Side-chain preferences of a nanobody designed against V-type ATP synthase subunit F

The target is subunit F of the V-type ATP synthase from Haploplasma modicum. The site is a helical surface where a few hydrophobic side chains lie among charged and polar ones.

Target sequence: MKNNESIVCLGHDENALLFNSSGIRGIVVKDRSKLLDEINLLIKNDIKIILISDNFKKEVEEVRNELNGVYPIFLLLPLDGISKDGVEQIRKDVERATGINLF

Starting nanobody sequence: QVQLVESGGGLVQAGGSLRLSCAASGRTYSIYTMGWFRQAPGKERESVAAIKRVTDKTHYADSVKGRFTISRDNSKNTVYLQMNSLKPEDTAVYYCAAAGSSGYFSEGTIDYWGQGTQVTVSS

The two are predicted to dock like this:
């Protein structure tokens, strides 16, 4: 298992794909009506950490309520305008906080 | 606006089976729970079954546990109610319902209702 099999980035646009170069699978959800279904699939695939665009904050709040403290953990990110340097810093912060080696 | 369209109701003999479907359309992105209520003549509308969109967690009324199964199909925004071992007491109008929250699935929390489909179980 590679480190990216436990952590995924869900974004509202192609900025999520910048995470692929940092060992975190990026998924773009352009159709908001598919967001909850994508989260359902990630839960079924045993994803533990979901990095997610803060544009989806309202949905994350409801999902956290339904999960009631069970995995996955959601980390809201300001993905609009994020640079590759910004993505690498987030990767380092996640790696430091979780102890998971993403490379 | 969300529209819910039920199908699959009808007349069936006791001990038989029916499968109800409910297709959701419109602004479905905020729908967290879908399920079924029923109302028999002269009775209050009651919750039958519910399914959570994110976790697929289900809930059933005690009177239908073990006989009814709720499921959903992500690709079609559709919820199903498989009704087995039907009894005359299951005769009712069955309503599809949807809620914009992950909380209780009760009549007071429902944001959208279908038109209802008649299920009649003859002895």
């Amino acid at each position: 298992m590679k480190n990216n099999e436990s952590i995924v980035c869900l974004g509202h646009d192609e900025n999520a794909l910048l995470f692929n170069s940092s060992g975190i699978r990026g998924i773009v959800v352009k159709d908001r009506s598919k967001l909850l279904d994508e989260i359902n699939l990630l839960i079924k695939n045993d994803i533990k950490i979901i990095l997610i665009s803060d544009n989806f904050k309202k949905e994350v709040e409801e999902v956290r309520n339904e999960l009631n403290g069970v995995y996955p953990i959601f980390l809201l990110l300001p993905l609009d305008g994020i640079s590759k340097d910004g993505v690498e810093q987030i990767r380092k912060d996640v790696e430091r906080a979780t102890g998971i080696n993403l490379f | 606006q969300v529209q819910l369209v039920e199908s699959g109701g009808g007349l069936v003999q006791a001990g038989g089976s029916l499968r109800l479907s409910c297709a959701a359309s419109g602004r479905t992105y905020s729908i967290y729970t879908m399920g079924w209520f029923r109302q028999a003549p002269g009775k209050e509308r009651e919750s039958v079954a519910a399914i959570k969109r994110v976790t697929d967690k289900t809930h059933y009324a005690d009177s239908v546990k073990g006989r009814f199964t709720i499921s959903r199909d992500n690709s079609k925004n559709t919820v199903y109610l498989q009704m087995n071992s039907l009894k005359p007491e299951d005769t009712a109008v069955y309503y599809c319902a949807a809620a914009g929250s992950s909380g209780y699935f009760s009549e007071g929390t429902i944001d959208y209702w279908g038109q209802g489909t008649q299920v009649t179980v003859s002895s």

Each chain is numbered sequentially, without an antibody scheme. Nothing here is measured: the structures are computed, and every statement about binding rests on a predicted score for the interface.

In the starting model, the binder's CDR1 lies against target Ser33, Leu36 and Glu62. CDR2 reaches from target Ser33, Leu36, Asp37, Asn40 and Lys44 across to Val63 and Glu66, while CDR3 meets target Glu62 and Glu66. Each trial edits the current lead, the best design so far, and is compared with it. Edits carry forward only when they improve on that design.

Trial 1, Tyr29Ser + Tyr32Met + Val54His, is predicted to weaken binding greatly. The two CDR1 tyrosines rest against target Ser33, Leu36 and Glu62, and Val54 in CDR2 sits against target Leu36 and Val63. The variant cannot be placed reliably. A polar histidine may suit that hydrophobic patch poorly, but its effect is not isolated.

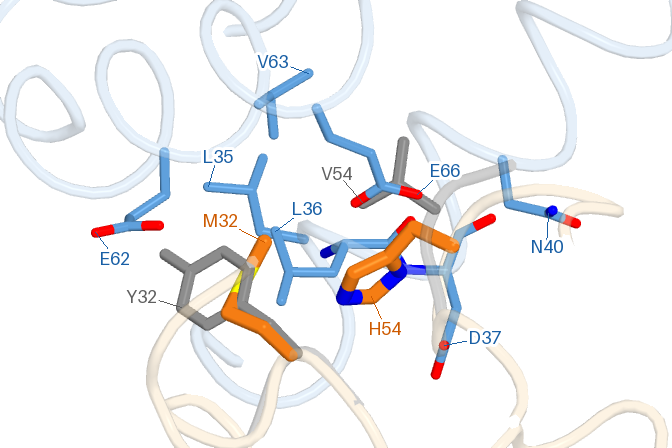
Val54His and Tyr32Met laid onto the earlier pose near target Leu36, Glu62 and Val63, with old side chains gray, new ones orange and target residues blue. Only one of the repeated predictions is pictured each time, with dashes for its possible hydrogen bonds; the text follows the consensus of the predictions, so the two can differ.

In trial 2, Arg53His + Asp56Thr, predicted binding is much weaker. In CDR2, Arg53 forms a salt bridge with target Asp37 and a hydrogen bond to the backbone of target Ser33, while Asp56 pairs with target Lys44. The variant has no dependable pose, perhaps because histidine lacks arginine's reach and is mostly uncharged.

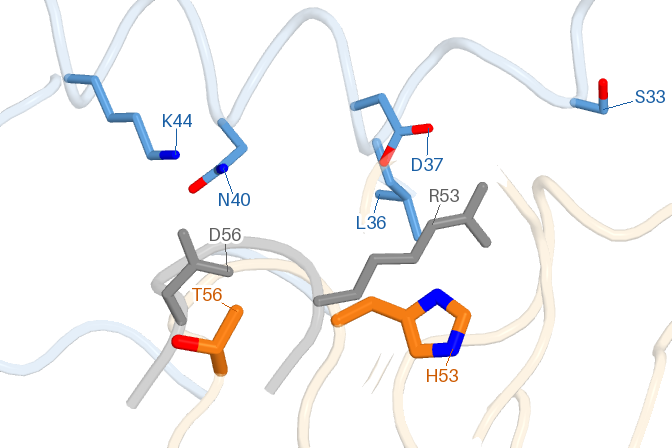
Arg53His and Asp56Thr beside target Ser33, Asp37, Asn40 and Lys44.

Trial 3, Arg53Lys + Asp56Tyr, is far inferior by the score. Lysine retains the positive charge that complements target Asp37 but lacks the branched guanidinium group, and tyrosine adds bulk where aspartate hydrogen-bonds to target Asn40. Either could be responsible, and the model is too uncertain to show new contacts.

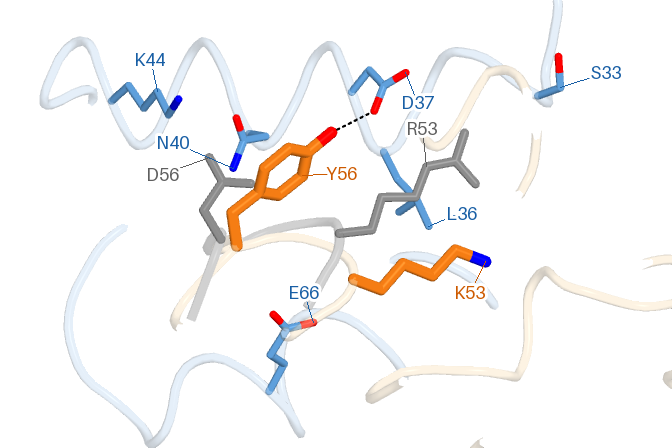
Arg53Lys and Asp56Tyr near target Asp37, Asn40 and Lys44.

With Tyr32Arg + Ser101Arg, the trial 4 design is expected to be a much weaker binder. Binder Tyr32 lies against target Leu36 and Glu62, whereas Ser101 in CDR3 only grazes that glutamate. No convincing complex emerges, which suggests that positive charge near an acid does not make up for the lost ring.

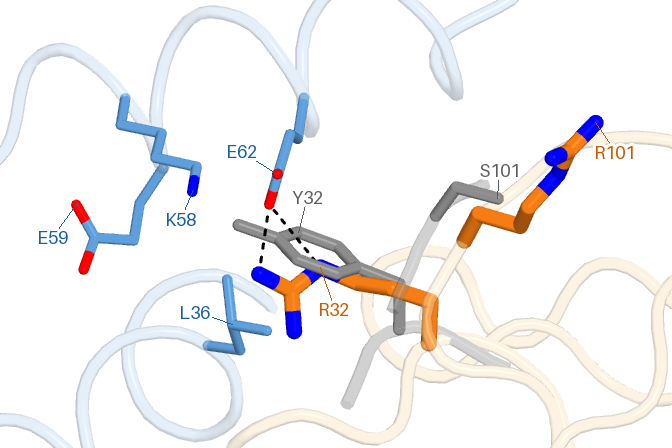
Tyr32Arg and Ser101Arg with target Leu36, Lys58, Glu59 and Glu62.

Val54Phe + Ser101Asn, in trial 5, is predicted to weaken binding sharply. The CDR3 edit alters a marginal contact, while the CDR2 edit puts a large ring where valine fits against target Leu36 and Val63. Crowding is a plausible cause, although there is no trustworthy pose to confirm it.

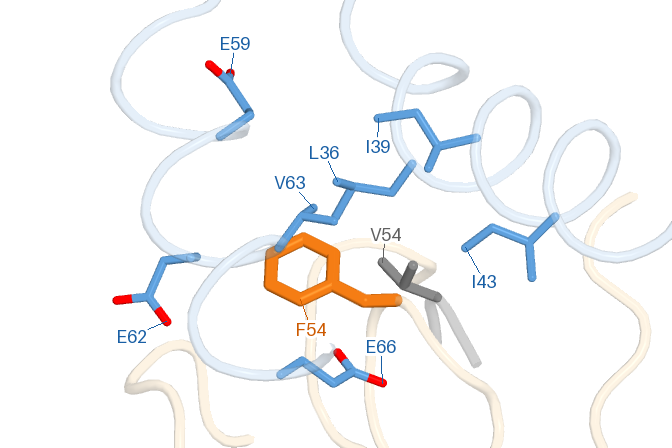
Val54Phe laid onto the earlier pose among target Leu36, Ile39, Val63 and Glu66.

Trial 6, Tyr29Asp + Arg53Asn + Thr55Tyr, gives far weaker predicted binding. Asparagine cannot reproduce the salt bridge to target Asp37, and tyrosine replaces a small CDR2 residue that hydrogen-bonds to target Glu66 through both backbone and side chain. The binder's placement becomes uncertain, possibly because both polar anchors are disturbed.

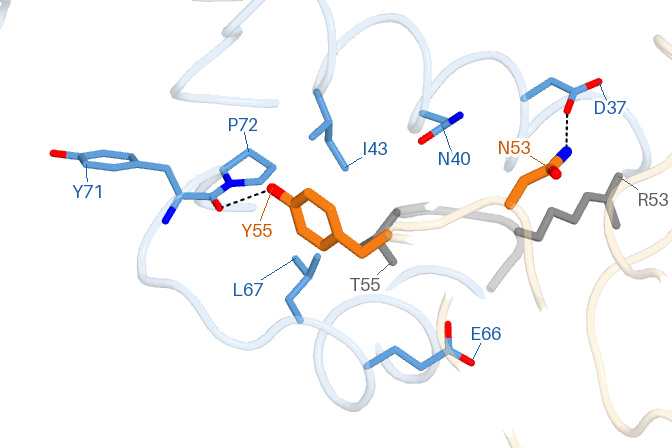
Thr55Tyr and Arg53Asn near target Asp37, Asn40, Glu66 and Leu67.

Trial 7, Tyr29Ser + Ser30Phe, is predicted to strengthen binding and becomes the current lead. Binder position 29 gives up its packing against target Ser33 and now only brushes that helix. Position 30, previously without a steady partner, lays its new ring against target Lys58 and Glu59, and binder Ser102 gains packing with target Glu62. The methylene stems of charged residues offer nonpolar surface, so moving the aromatic ring along CDR1 may explain the gain.

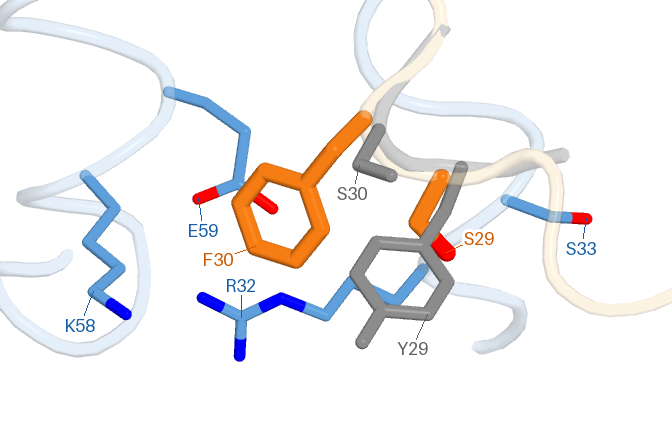
Tyr29Ser and Ser30Phe with target Arg32, Ser33, Lys58 and Glu59.

Phe30Asn + Ser102Arg, in trial 8, is markedly inferior by the score. It removes the ring from target Lys58 and Glu59 and enlarges a CDR3 serine that hydrogen-bonds to target Glu62 and touches Glu66. No reliable pose remains. Arginine may be too long for such close polar contacts, although losing the ring could also contribute.

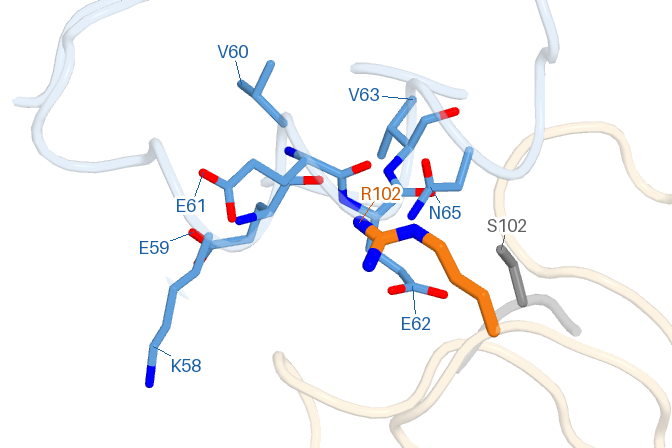
Ser102Arg laid onto the earlier pose near target Glu61, Glu62 and Asn65.

With Ile31Val + Tyr32Phe, the trial 9 design is expected to be a stronger binder, and both CDR1 edits are kept. Position 31 still grazes target Leu36, and the ring at 32 still meets target Leu36 and Glu62. Binder Ser29 gains packing with target Arg32, while binder Ser102 loses its packing with Glu62. The tyrosine hydroxyl appears dispensable, but these small changes do not clearly explain the improvement.

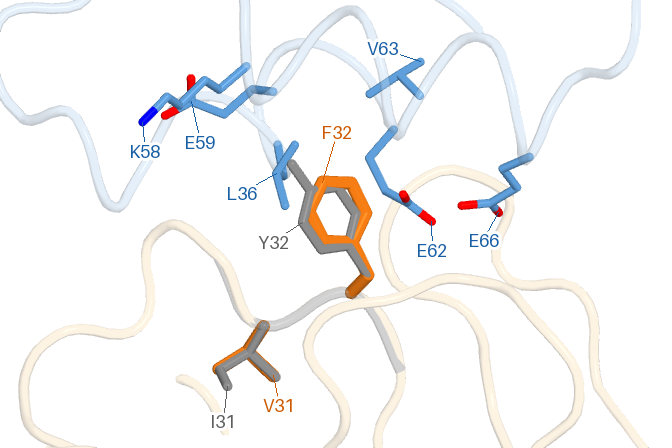
Tyr32Phe and Ile31Val beside target Leu36, Glu59, Glu62 and Val63.

In trial 10, Phe30Tyr + Val31Phe + Arg53Lys, predicted binding is much weaker. Binder Lys53 keeps the contact with target Leu36 and a backbone hydrogen bond to target Asn40, but loses arginine's links to Asp37 and Ser33. Binder Tyr30 retains target Glu59 but not Lys58, and Phe31 remains peripheral. Charge alone seems insufficient at position 53, though the CDR1 edits may share the cost.

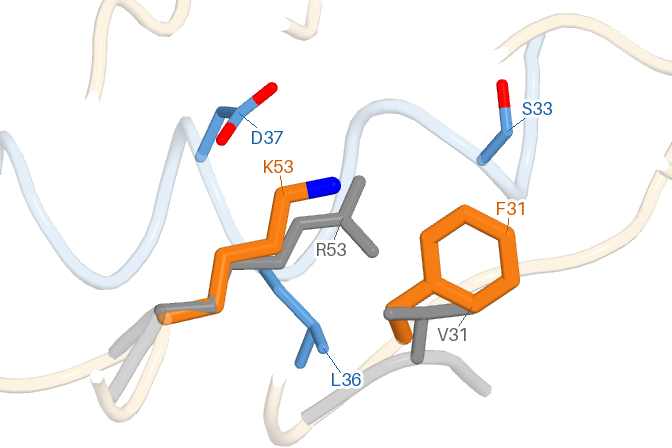
Arg53Lys and Val31Phe with target Ser33, Leu36 and Asp37.

Trial 11, Ser29Pro + Ser101Arg, is predicted to weaken binding. Proline shifts the CDR1 contact from target Arg32 to Ser33. Binder Arg101 turns a glancing contact with target Glu62 into a salt bridge, but its neighbor Ser102 loses a hydrogen bond to that glutamate. The new charge pair may therefore compete with an existing interaction.

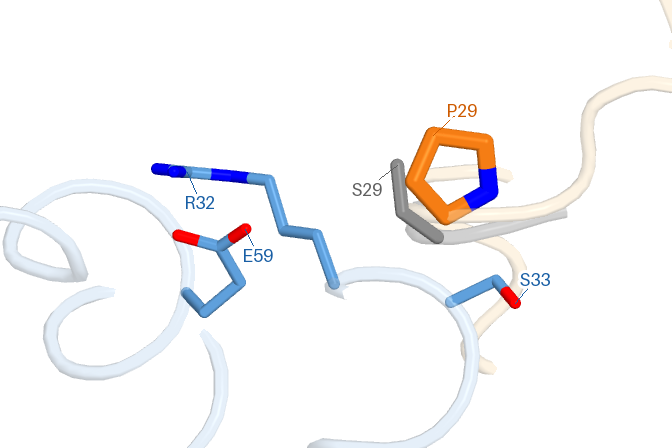
Ser29Pro near target Arg32, Ser33 and Glu59.

Phe30Trp + Gly100Val, in trial 12, is inferior by the score. Tryptophan rests on target Lys58 and Glu59 just as phenylalanine does, while CDR3 position 100 loses its faint contact with target Glu62. The larger ring finds no new partner and valine may restrict the loop, but the contacts leave the cause open.

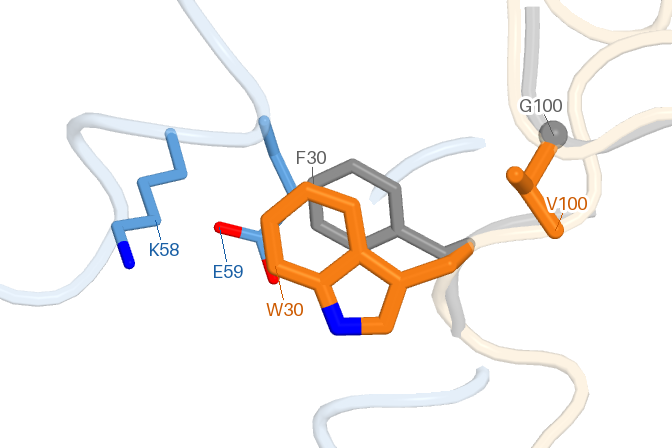
Phe30Trp and Gly100Val with target Lys58 and Glu59.

The trial 13 design, Val31Trp + Val54Leu + Gly103Lys, is expected to be a far weaker binder. Binder positions 31 and 103 only skim the target in the current lead, whereas Val54 is seated against target Leu36 and Val63. As with histidine and phenylalanine there, the variant cannot be positioned confidently, hinting that space is limited.

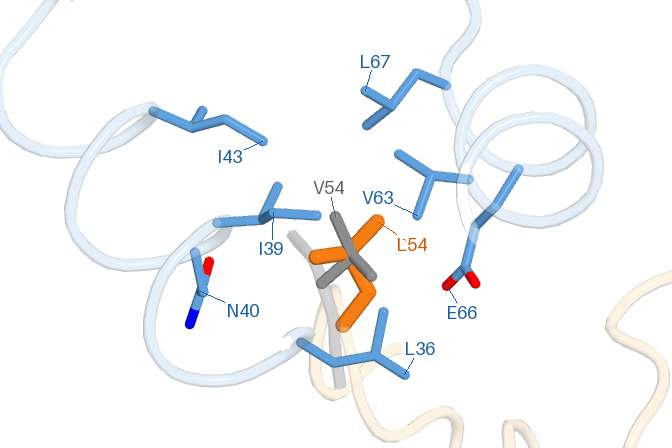
Val54Leu among target Leu36, Ile39, Ile43, Val63 and Leu67.

Trial 14, Lys52His + Ser101His, is predicted to weaken binding substantially. Lys52 in CDR2 lies along target Glu66, and binder Ser101 has little contact with target Glu62. Removing a long, positive side chain beside an acid may be costly, but the variant yields no credible pose to inspect.

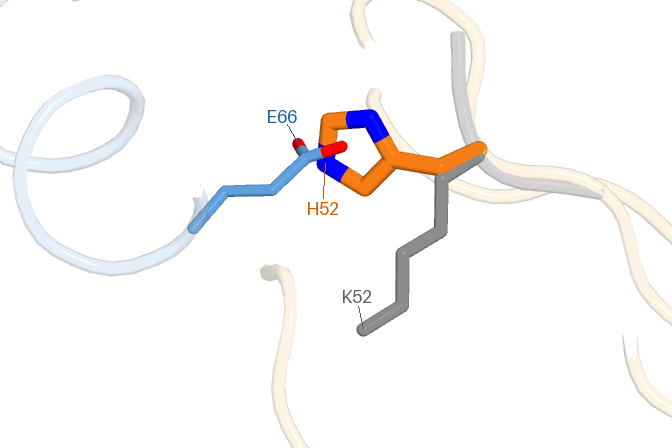
Lys52His laid onto the earlier pose beside target Glu66.

For Phe30Asn + Thr55Ile, in trial 15, predicted binding is far weaker. The ring against target Lys58 and Glu59 disappears, and isoleucine keeps threonine's branching without the hydroxyl that bonds to target Glu66. Either loss could account for the absence of a well-defined complex.

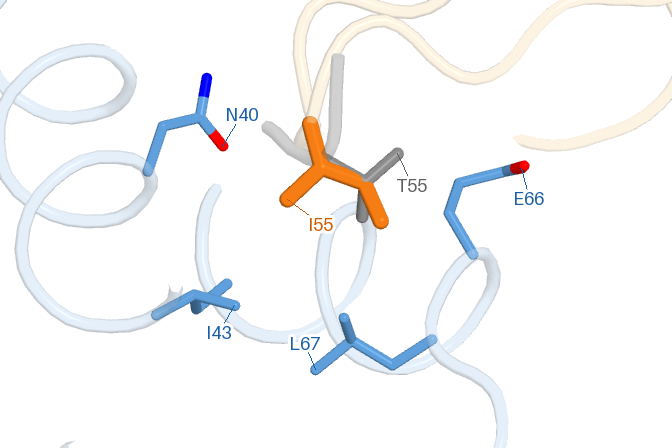
Thr55Ile near target Asn40, Ile43, Glu66 and Leu67.

Trial 16, Ser29Tyr + Phe30Ile + Phe32Gly, is greatly inferior by the score. It enlarges the residue beside target Arg32 and removes both CDR1 rings, which cover target Leu36, Lys58, Glu59 and Glu62. The pose is unresolved, and glycine probably leaves a gap while loosening the loop.

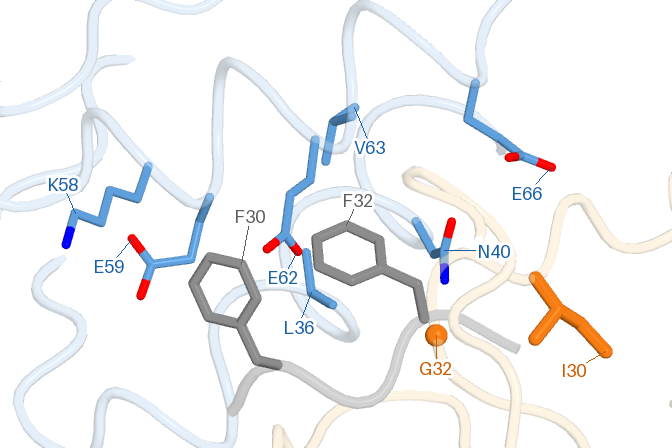
Phe32Gly and Phe30Ile with target Leu36, Lys58, Glu59 and Glu62.

Arg53Tyr + Thr55Ile, in trial 17, is predicted to weaken binding severely. Binder Tyr53 keeps only the backbone hydrogen bond to target Asn40. Binder Ile55 leaves target Glu66 to lie against Ile43 and Leu67, with its backbone also bonding to Asn40. The pose shifts: binder Lys52 gains a salt bridge to target Glu66, but binder Val54 loses target Leu36 and Asn40, and Phe30 loses target Glu59. The new contacts apparently cannot replace the original arrangement.

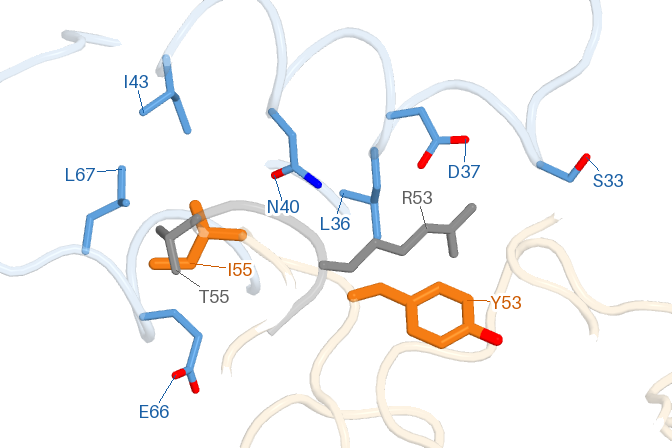
Arg53Tyr and Thr55Ile near target Asp37, Asn40, Ile43, Glu66 and Leu67.

Trial 18, Asp56Ser + Ser101His + Gly103Lys, is superior by the score and becomes the current lead. Binder Ser56 keeps the hydrogen bond to target Asn40 but gives up the salt bridge to target Lys44, which thus appears dispensable. Both new CDR3 residues merely graze target Glu62, like their predecessors. The contacts do not explain the gain, though a more positive binder may suit this acid-rich surface. The result also makes Gly103Lys and Ser101His less likely causes of the losses in trials 13 and 14.

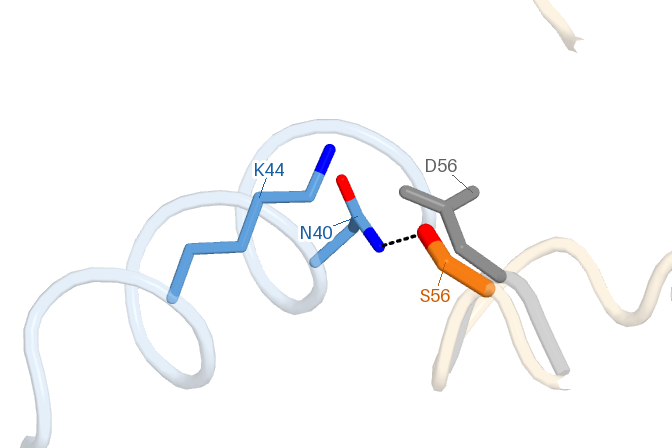
Asp56Ser beside target Asn40 and Lys44.

The trial 18 design is the best overall, carrying Tyr29Ser + Ser30Phe + Ile31Val + Tyr32Phe + Asp56Ser + Ser101His + Gly103Lys. Its interface is modelled confidently, and its predicted binding is far stronger than that of the starting nanobody.

Final sequence: QVQLVESGGGLVQAGGSLRLSCAASGRTSFVFTMGWFRQAPGKERESVAAIKRVTSKTHYADSVKGRFTISRDNSKNTVYLQMNSLKPEDTAVYYCAAAGHSKYFSEGTIDYWGQGTQVTVSS

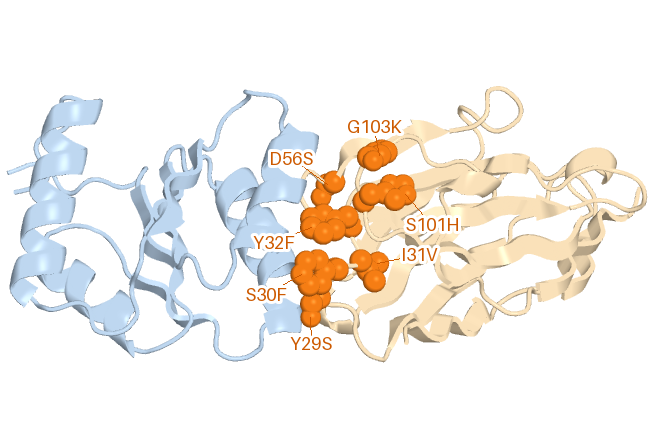
The final complex, with the target pale blue, the binder pale orange and side chains that differ from the start as orange spheres.

Because every trial combines edits, preferences at single positions remain inferences. In CDR1, the predictions favor phenylalanine at 30, against target Lys58 and Glu59, and at 32, against target Leu36, Glu59, Glu62 and Val63, with modest side chains at 29 and 31. In CDR2, they favor arginine at 53 for target Ser33 and Asp37, a compact valine at 54 for target Leu36 and Val63, lysine at 52 and threonine at 55 for target Glu66, and a small hydrogen-bonding residue at 56 for target Asn40. Ser102 anchors CDR3 to target Glu62. Framework Arg72 and Asn74 also engage target Asp37, although neither is varied.

The predictions disfavor designs that replace binder Arg53, even with lysine, enlarge Val54, remove the CDR1 rings, or trade the hydroxyls at 55 and 102 for bulk. Added positive charge is tolerated at the edge of CDR3, but the favored designs preserve close packing and existing hydrogen bonds, and an extra salt bridge does not by itself ensure stronger predicted binding.